# Tuning a minibinder against lipoprotein NlpI

A tyrosine, with an aspartate beside it and a phenylalanine one helical turn away, is the landmark of this site on lipoprotein NlpI from Methanoregulaceae archaeon PtaU1.Bin059. The design is a helical, 63-residue minibinder.

Target sequence: MTFCEECGASLQPGQKFCEQCGKQVAQGGPLDPGVPSANPDQAECWFEIGLERDERMDYSGAVEAYEKALSLRDDFYEALFNRGYDLILLNDYAGAEESLGRAITLQPDDAHALKYRALALHELGREDEAKELMERAKCLKPGI

Starting binder: MTPAERLREIIEAYRSGELSREEARALARELLEEHPDYFDEHEDEIFYELRPWYGILKSYASR

Folding the sequences together gives this model.
């Protein structure tokens, strides 16, 4: 049994295209897993790969997949958020702050994104910015 | 069955291949729209339990 290296779907022997993501299946592949595709459906397939890696606690692999999704669609809120969260778990607070900052520009009223960006800012020693974001998060969701 | 339990079933059906991506998103959106107070009141509990999936489902409700 073989699997699509883009989205993980099962492939039948001799199958030329993945029926889940539309990716061409070939010996050596026309697309390297690390090479972005312009197809918008491909961004969501990379996001799903990221979700599966997150479920396995492969956070660095999940970040790689979310980055590929973002290279195809740079306003992908869910990929920005999950990337930022995983970067916190990997102790990359600068990357987390950047990714969550982009997520907040897309959805400024997500209390969890504000909370985790504040955490990253705190770890970076940027306390005044962290306090401001945490106060905004508490205003949106007082129990946070 | 609680709305959170229904949401878990949607996610599991998507992961197993019973639901397509579009079907799972549509069902989750409908569920969140049917129970906005429930998901607002239980957001933290659901967030930590379903974290990698919750953002995608929540964003559909806010669109």
């Amino acid at each position: 049994m073989t699997f699509c290296e883009e989205c993980g779907a099962s492939l039948q022997p001799g199958q030329k295209f993945c029926e889940q993501c539309g990716k061409q299946v070939a010996q050596g592949g026309p697309l390297d897993p690390g090479v972005p595709s312009a197809n918008p459906d491909q961004a969501e397939c990379w996001f799903e790969i990221g979700l599966e890696r997150d479920e396995r606690m492969d956070y660095s692999g999940a970040v790689e997949a979310y980055e590929k999704a973002l290279s195809l669609r740079d306003d992908f809120y869910e990929a920005l958020f999950n990337r930022g969260y995983d970067l916190i778990l990997l102790n990359d607070y600068a990357g987390a702050e950047e990714s969550l900052g982009r997520a907040i520009t897309l959805q400024p009223d997500d209390a969890h994104a504000l909370k985790y960006r504040a955490l990253a800012l705190h770890e970076l020693g940027r306390e005044d910015e962290a306090k401001e974001l945490m106060e905004r998060a508490k205003c949106l969701k007082p129990g946070i | 069955m609680t709305p959170a339990e229904r949401l878990r079933e949607i996610i599991e059906a998507y992961r197993s291949g019973e639901l397509s991506r579009e079907e799972a998103r549509a069902l989750a959106r409908e569920l969140l729209e049917e129970h906005p107070d429930y998901f607002d009141e239980h957001e933290d509990e659901i967030f930590y339990e379903l974290r990698p999936w919750y953002g995608i489902l929540k964003s559909y409700a806010s669109r």

Swaps are judged from predicted complexes, so structures and outcomes alike are computed, not measured. Each trial changes only the binder, starting from the best design so far and compared against it.

## Trial 1: p.Phe47Asn/p.Trp53Leu

The binder gives up two aromatics, Phe47 in helix 3 and Trp53 in helix 4. Their contacts are unknown because the starting design cannot be placed reliably on the target. The predicted verdict is detrimental. The variant is also unplaced, so contacts offer no explanation.

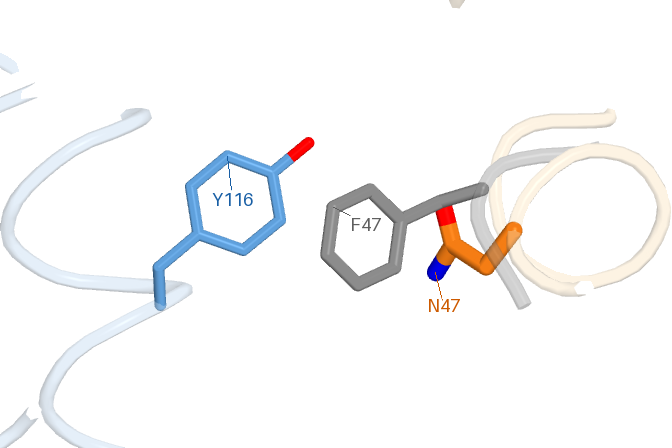
p.Phe47Asn near target Tyr116, with the old binder laid onto the new pose, the old side chain gray, the new one orange and target residues blue. In every panel, a dashed line is a polar contact in that particular model; the discussion ignores those that don't recur across predictions.

## Trial 2: p.Glu43Ile/p.Tyr48Phe

Binder helix 3 loses a charge and a hydroxyl, neither with a known partner. The pair is expected to lower affinity. No dependable binding mode emerges to show why.

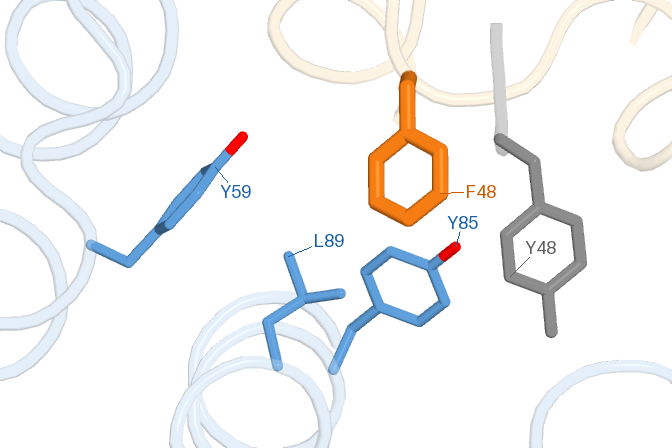
p.Tyr48Phe near target Tyr59, Tyr85 and Leu89, with the old binder overlaid on the new pose.

## Trial 3: p.Tyr14Ala/p.Phe47Asn

Rings are removed from helices 1 and 3 of the still unplaced binder. The modelled grip loosens, and the geometry stays too uncertain to interpret.

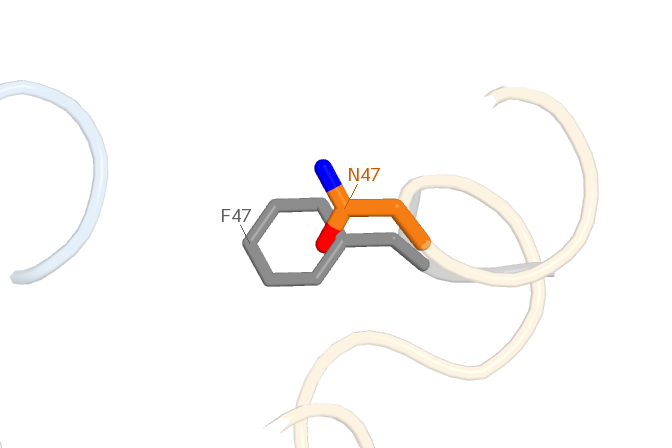
p.Phe47Asn, with the old binder overlaid on the new pose and no target residue close enough to draw.

## Trial 4: p.Phe47Ser/p.Arg51Met

Binder Phe47 becomes small and polar, and loop residue Arg51 loses its charge; neither has established contacts. This variant is a weaker predicted binder than the start, and is likewise unplaced. Losing the ring may be a cost shared with trials 1 and 3, though none isolates it.

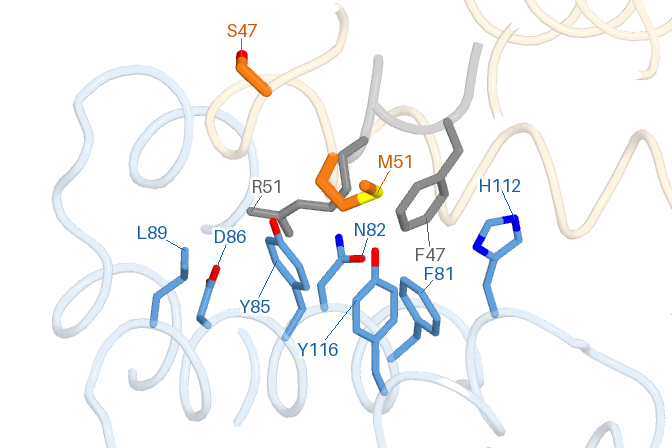
p.Arg51Met/p.Phe47Ser among target Phe81, Tyr85, Asp86 and Tyr116.

## Trial 5: p.Gly55Asn/p.Ile56Ala

Two neighbours in binder helix 4, with no known partners, change size in opposite directions. The computed verdict is beneficial, and both swaps are kept.

The binder now has a defined position. Its Asn55 rests on target Phe81 and hydrogen-bonds to target Asn82, while its Ala56 sits against target Phe47 and Leu51. A polar anchor beside a smaller side chain plausibly lets the helix settle close.

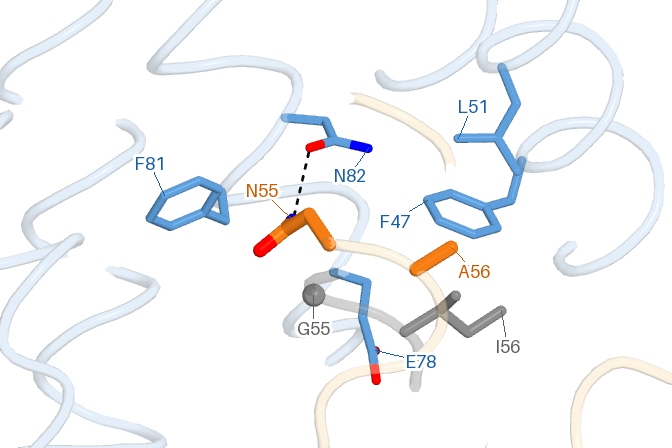
p.Ile56Ala/p.Gly55Asn with target Phe47, Leu51, Phe81 and Asn82.

## Trial 6: p.Pro52Arg/p.Ala56Phe

In binder helix 4, Pro52 touches target Leu51 and Asp54, and Ala56 touches target Phe47 and Leu51. The swaps are expected to lower affinity sharply. Reliable docking disappears, perhaps because this face has no room for larger side chains.

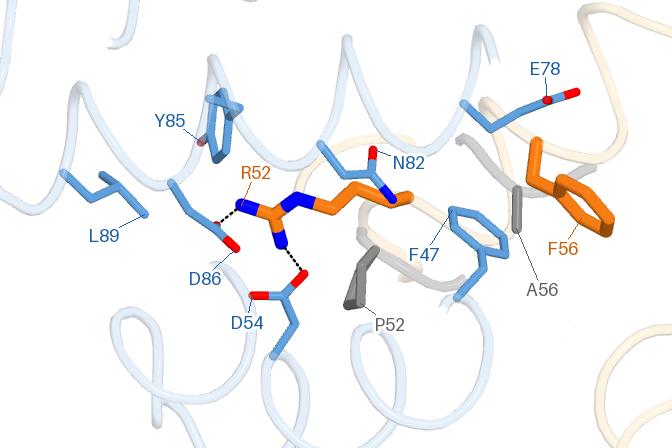
p.Pro52Arg/p.Ala56Phe with target Phe47, Asp54 and Asn82.

## Trial 7: p.Asp40Trp/p.Asp44Tyr/p.Trp53Tyr/p.Ala56Ser

The binder's Asp40 backbone, Asp44 and Trp53 hydrogen-bond to target Lys141, His112 and Glu55, respectively, while its Ala56 meets target Phe47 and Leu51. The predicted grip loosens greatly. Placement becomes uncertain, possibly because helices 3 and 4 are disturbed together.

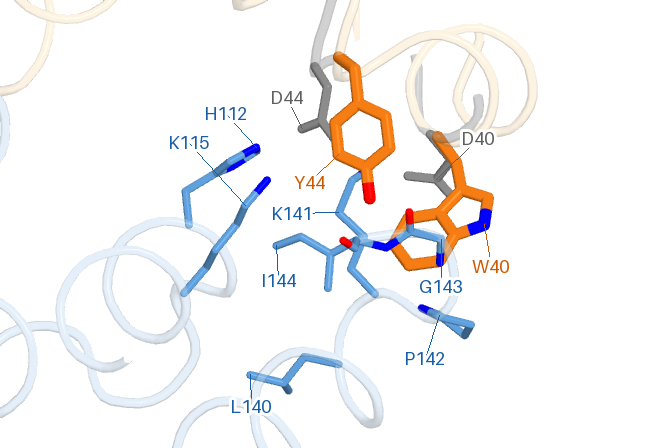
p.Asp44Tyr/p.Asp40Trp near target His112, Lys115 and Lys141, with the variant overlaid on the earlier pose.

## Trial 8: p.Arg25Lys/p.Asp37Glu/p.Ser62Asn/p.Arg63Glu

Binder Arg25, in helix 2, forms a salt bridge with target Glu78; the other three have no lasting contacts. The variant is a much stronger predicted binder than the best design so far, and all four swaps carry forward.

Binder Lys25 keeps the bridge, and binder Asn62 hydrogen-bonds to the target's Leu106 backbone and leans on its Gln107. Binder Arg15 also gains a salt bridge to target Glu52 and contact with target Glu55. These gains may outweigh putting binder Glu63 near the like charge of target Glu78.

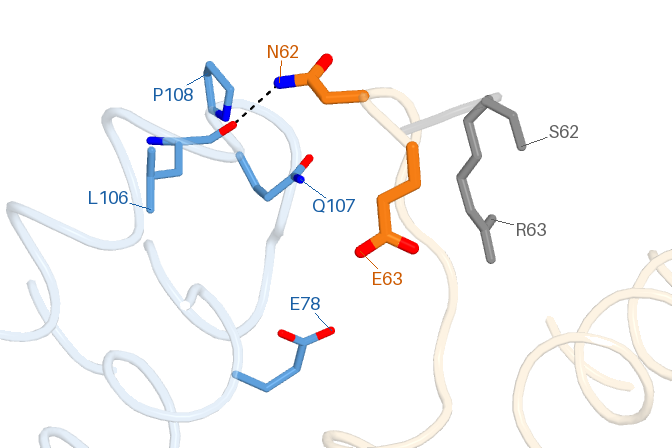
p.Ser62Asn/p.Arg63Glu near target Glu78, Leu106 and Gln107, with the old binder overlaid on the new pose.

## Trial 9: p.Tyr48Glu/p.Glu49Gln/p.Arg51Phe

Binder Tyr48 hydrogen-bonds to target Lys115 and Tyr116, and binder Glu49 has no regular partner. Binder Arg51 pairs with target Asp54 and Asp86 and lies on target Tyr85. The predicted verdict is beneficial, so the set stays.

Binder Phe51 now lies against target Asp54, Asn82 and Tyr85, while binder Glu48 only grazes target Tyr116. The binder's Glu43, Tyr60 and Asn62 add contacts too. Better packing may more than repay the lost polar bonds.

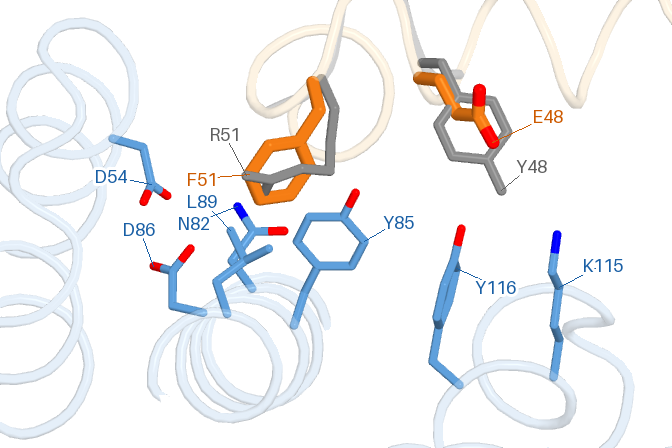
p.Arg51Phe/p.Tyr48Glu with target Asp54, Tyr85, Lys115 and Tyr116.

## Trial 10: p.Arg15Val/p.Asp40Phe/p.Glu48Asp/p.Asn62Glu

Binder Arg15, in helix 1, pairs with target Glu55. The binder's Asp40 backbone bonds to target Lys141, its Glu48 brushes target Tyr116, and its Asn62 holds target Leu106 and Gln107. These swaps are expected to lower affinity greatly.

Binder Val15 and Glu62 disengage. That probably costs more than is gained by binder Phe40 touching target Lys141 and Pro142, and binder Asp48 hydrogen-bonding to target Tyr116.

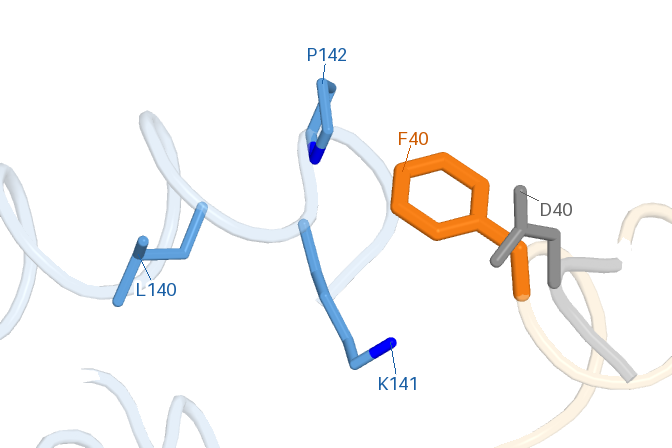
p.Asp40Phe with target Leu140, Lys141 and Pro142.

## Trial 11: p.Arg21Met/p.Phe39Tyr/p.Glu43Gln/p.Phe51Leu

Binder Arg21, in helix 2, bridges target Glu44 and Glu78. Binder Glu43 pairs with target Lys141, which binder Phe39 skims, and binder Phe51 rests on target Tyr85. The modelled grip loosens drastically. No clear pose remains, plausibly reflecting the lost charge pairs, the lost ring or both.

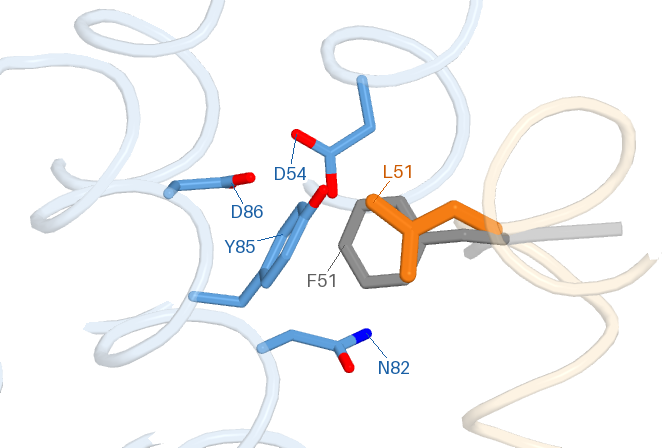
p.Phe51Leu with target Asp54, Asn82, Tyr85 and Asp86.

## Trial 12: p.Glu43Asp/p.Phe47Asp

Binder Glu43 contacts target His112 and Lys141, while binder Phe47 nestles among target Phe81, Tyr85, His112 and Tyr116. This is a far weaker predicted binder than the best design so far, with no trustworthy placement. A carboxylate probably suits that aromatic cluster poorly, although shortening position 43 may contribute.

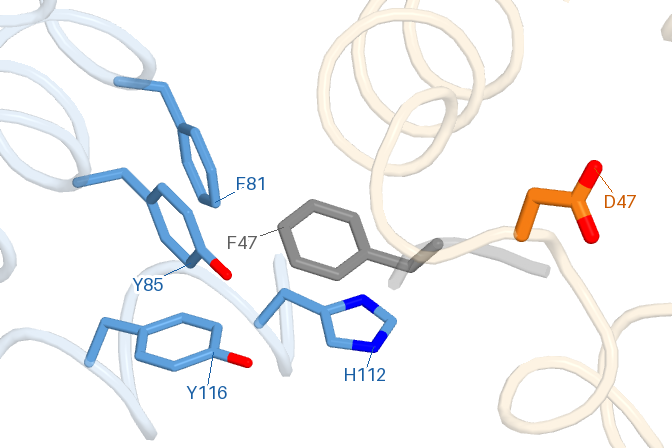
p.Phe47Asp among target Phe81, Tyr85, His112 and Tyr116, with the variant overlaid on the earlier pose.

## Trial 13: p.Arg21Phe/p.Phe39Ala/p.Glu43Trp/p.Tyr60Thr

Besides forming salt bridges, binder Arg21 lies against target Phe47 and Phe76. Binder Phe39 and Glu43 meet target Lys141, and binder loop residue Tyr60 covers target Tyr77, Glu78, Gln107 and Asp110. The computed verdict is strongly detrimental. Docking becomes unreliable, suggesting that the new rings cannot replace the lost charges and packing.

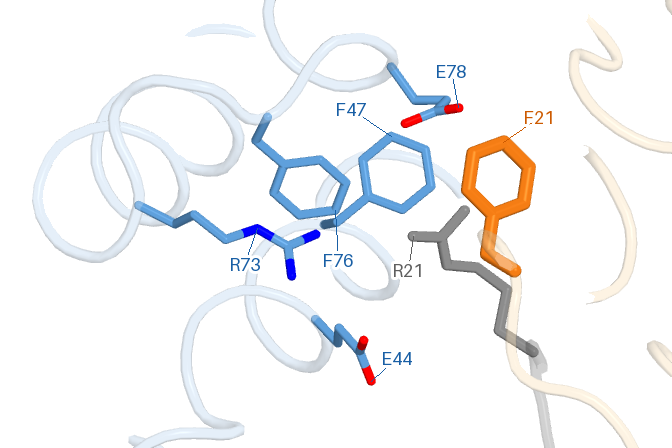
p.Arg21Phe with target Glu44, Phe47, Phe76 and Glu78.

## Trial 14: p.Leu32Ile/p.Phe51Tyr

Binder Leu32, in helix 2, makes no consistent target contact, while binder Phe51 touches target Asp54, Asn82 and Tyr85. The pair is expected to raise affinity and is carried forward.

Binder Tyr51 keeps that packing and adds hydrogen bonds to the target's Asp54, Asp86 and Asn82 backbone. Its hydroxyl is the likely reason, since binder Ile32 stays off the interface, but neither swap is tested alone.

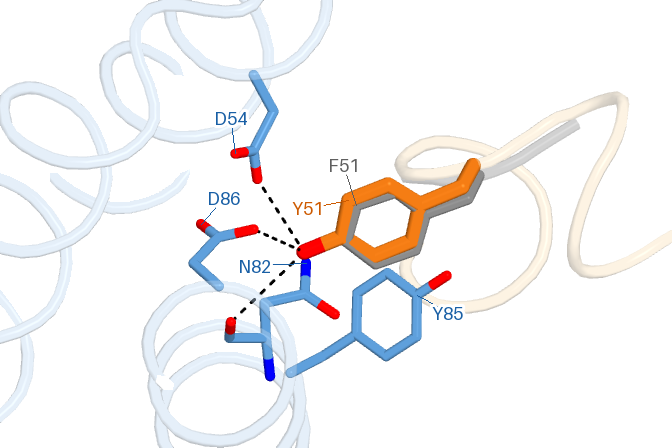
p.Phe51Tyr with target Asp54, Asn82, Tyr85 and Asp86.

## Trial 15: p.Lys25Ile/p.Glu48Leu/p.Pro52Tyr

The binder's Lys25 pairs with target Glu78, its Glu48 grazes target Tyr116, and its Pro52 fits against target Leu51 and Asp54. The predicted grip loosens severely. The pose is unresolved, with a lost salt bridge and crowding at binder position 52 both plausible causes.

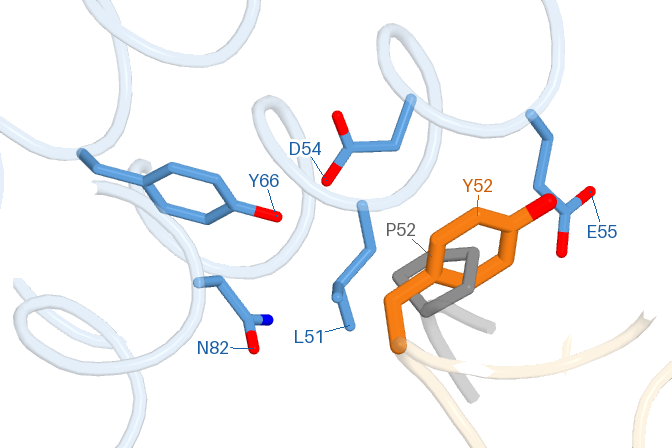
p.Pro52Tyr with target Leu51, Asp54 and Glu55.

## Trial 16: p.Glu43Arg/p.Trp53Arg/p.Asn55Tyr/p.Tyr60Leu

Binder Glu43 pairs with target Lys141, and binder Trp53 spans target Leu51, Glu52 and Glu55. The binder's Asn55 bonds to target Asn82, and its Tyr60 covers the patch around target Tyr77. The variant is a far weaker predicted binder and cannot be placed. Charge reversal beside a lysine is one suspect among several.

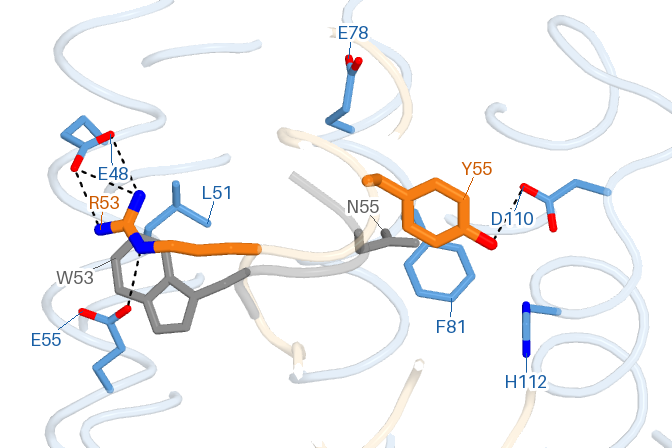
p.Asn55Tyr/p.Trp53Arg with target Leu51, Glu55, Phe81 and His112.

## Trial 17: p.Phe47Tyr/p.Tyr51Ala

Binder Phe47 contacts target Phe81, Tyr85 and Tyr116, and binder Tyr51 bonds to target Asp54, Asn82 and Asp86. The predicted verdict is heavily detrimental.

Binder Ala51 scarcely reaches target Tyr85, binder Tyr47 touches only target Phe81 and His112, and binder Trp53 loses its packing against target Glu55. Stripping position 51 probably hurts, though the hydroxyl at 47 may too.

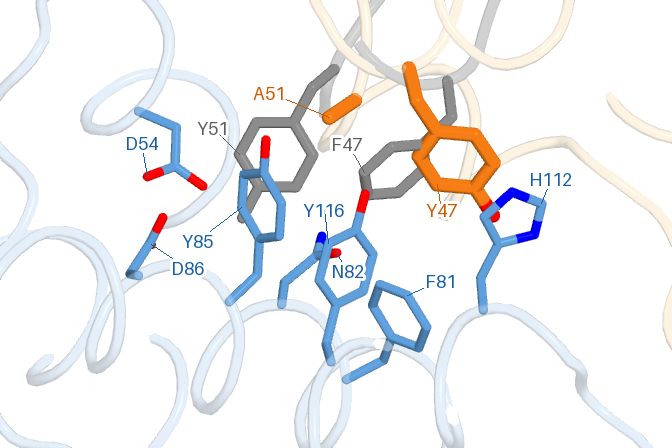
p.Phe47Tyr/p.Tyr51Ala with target Asp54, Phe81, Tyr85 and Asp86.

## Trial 18: p.Glu43Asp/p.Trp53Phe/p.Asn55Phe

Binder Glu43 forms a salt bridge with target Lys141, while binder Trp53 and Asn55 hydrogen-bond to target Glu55 and Asn82, respectively. The swaps are expected to lower affinity substantially.

Both phenylalanines still pack, but their side chains cannot make those hydrogen bonds. Binder Asp43 trades the bridge for a hydrogen bond to target His112, and binder Arg15, Asp40 and Lys58 lose polar contacts. Packing alone seems insufficient here.

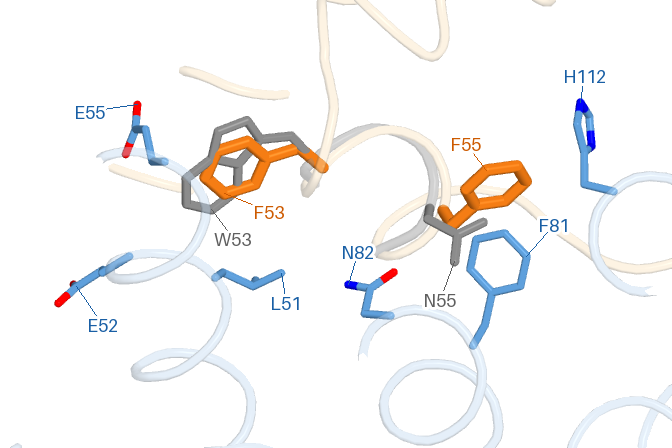
p.Asn55Phe/p.Trp53Phe with target Leu51, Glu55, Phe81 and Asn82.

## What this target wants

The best design overall comes from trial 14 and is predicted to bind far better than the start. It accumulates the swaps of trials 5, 8, 9 and 14.

Final binder: MTPAERLREIIEAYRSGELSREEAKALARELIEEHPEYFDEHEDEIFEQLYPWYNALKSYANE

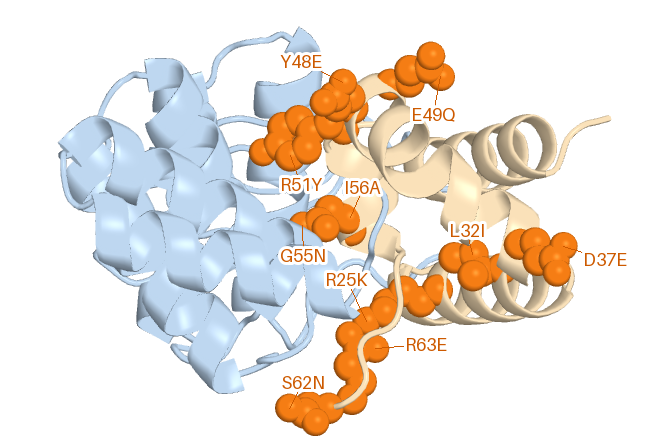
The whole final complex, with the target pale blue, the binder pale orange and side chains that differ from the start as orange spheres.

Because swaps always come in groups, preferences at single positions are inferences. The predictions favor two binder rings against target Tyr85: phenylalanine at 47 in the aromatic cluster, and tyrosine at 51, where a hydroxyl can reach target Asp54 and Asp86. Along binder helix 4, they favor compact Pro52 and Ala56, with Trp53 and Asn55 supplying both packing and hydrogen bonds.

Around that centre, they favor positive binder residues at 15, 21 and 25 facing target glutamates, and glutamate at 43 facing target Lys141. The binder's Tyr60 and Asn62 hold its tail near target Gln107. They argue against bulk at binder positions 52 and 56, small side chains at 47 or 51, aromatics at 55, and trading the surrounding salt bridges for hydrophobic residues.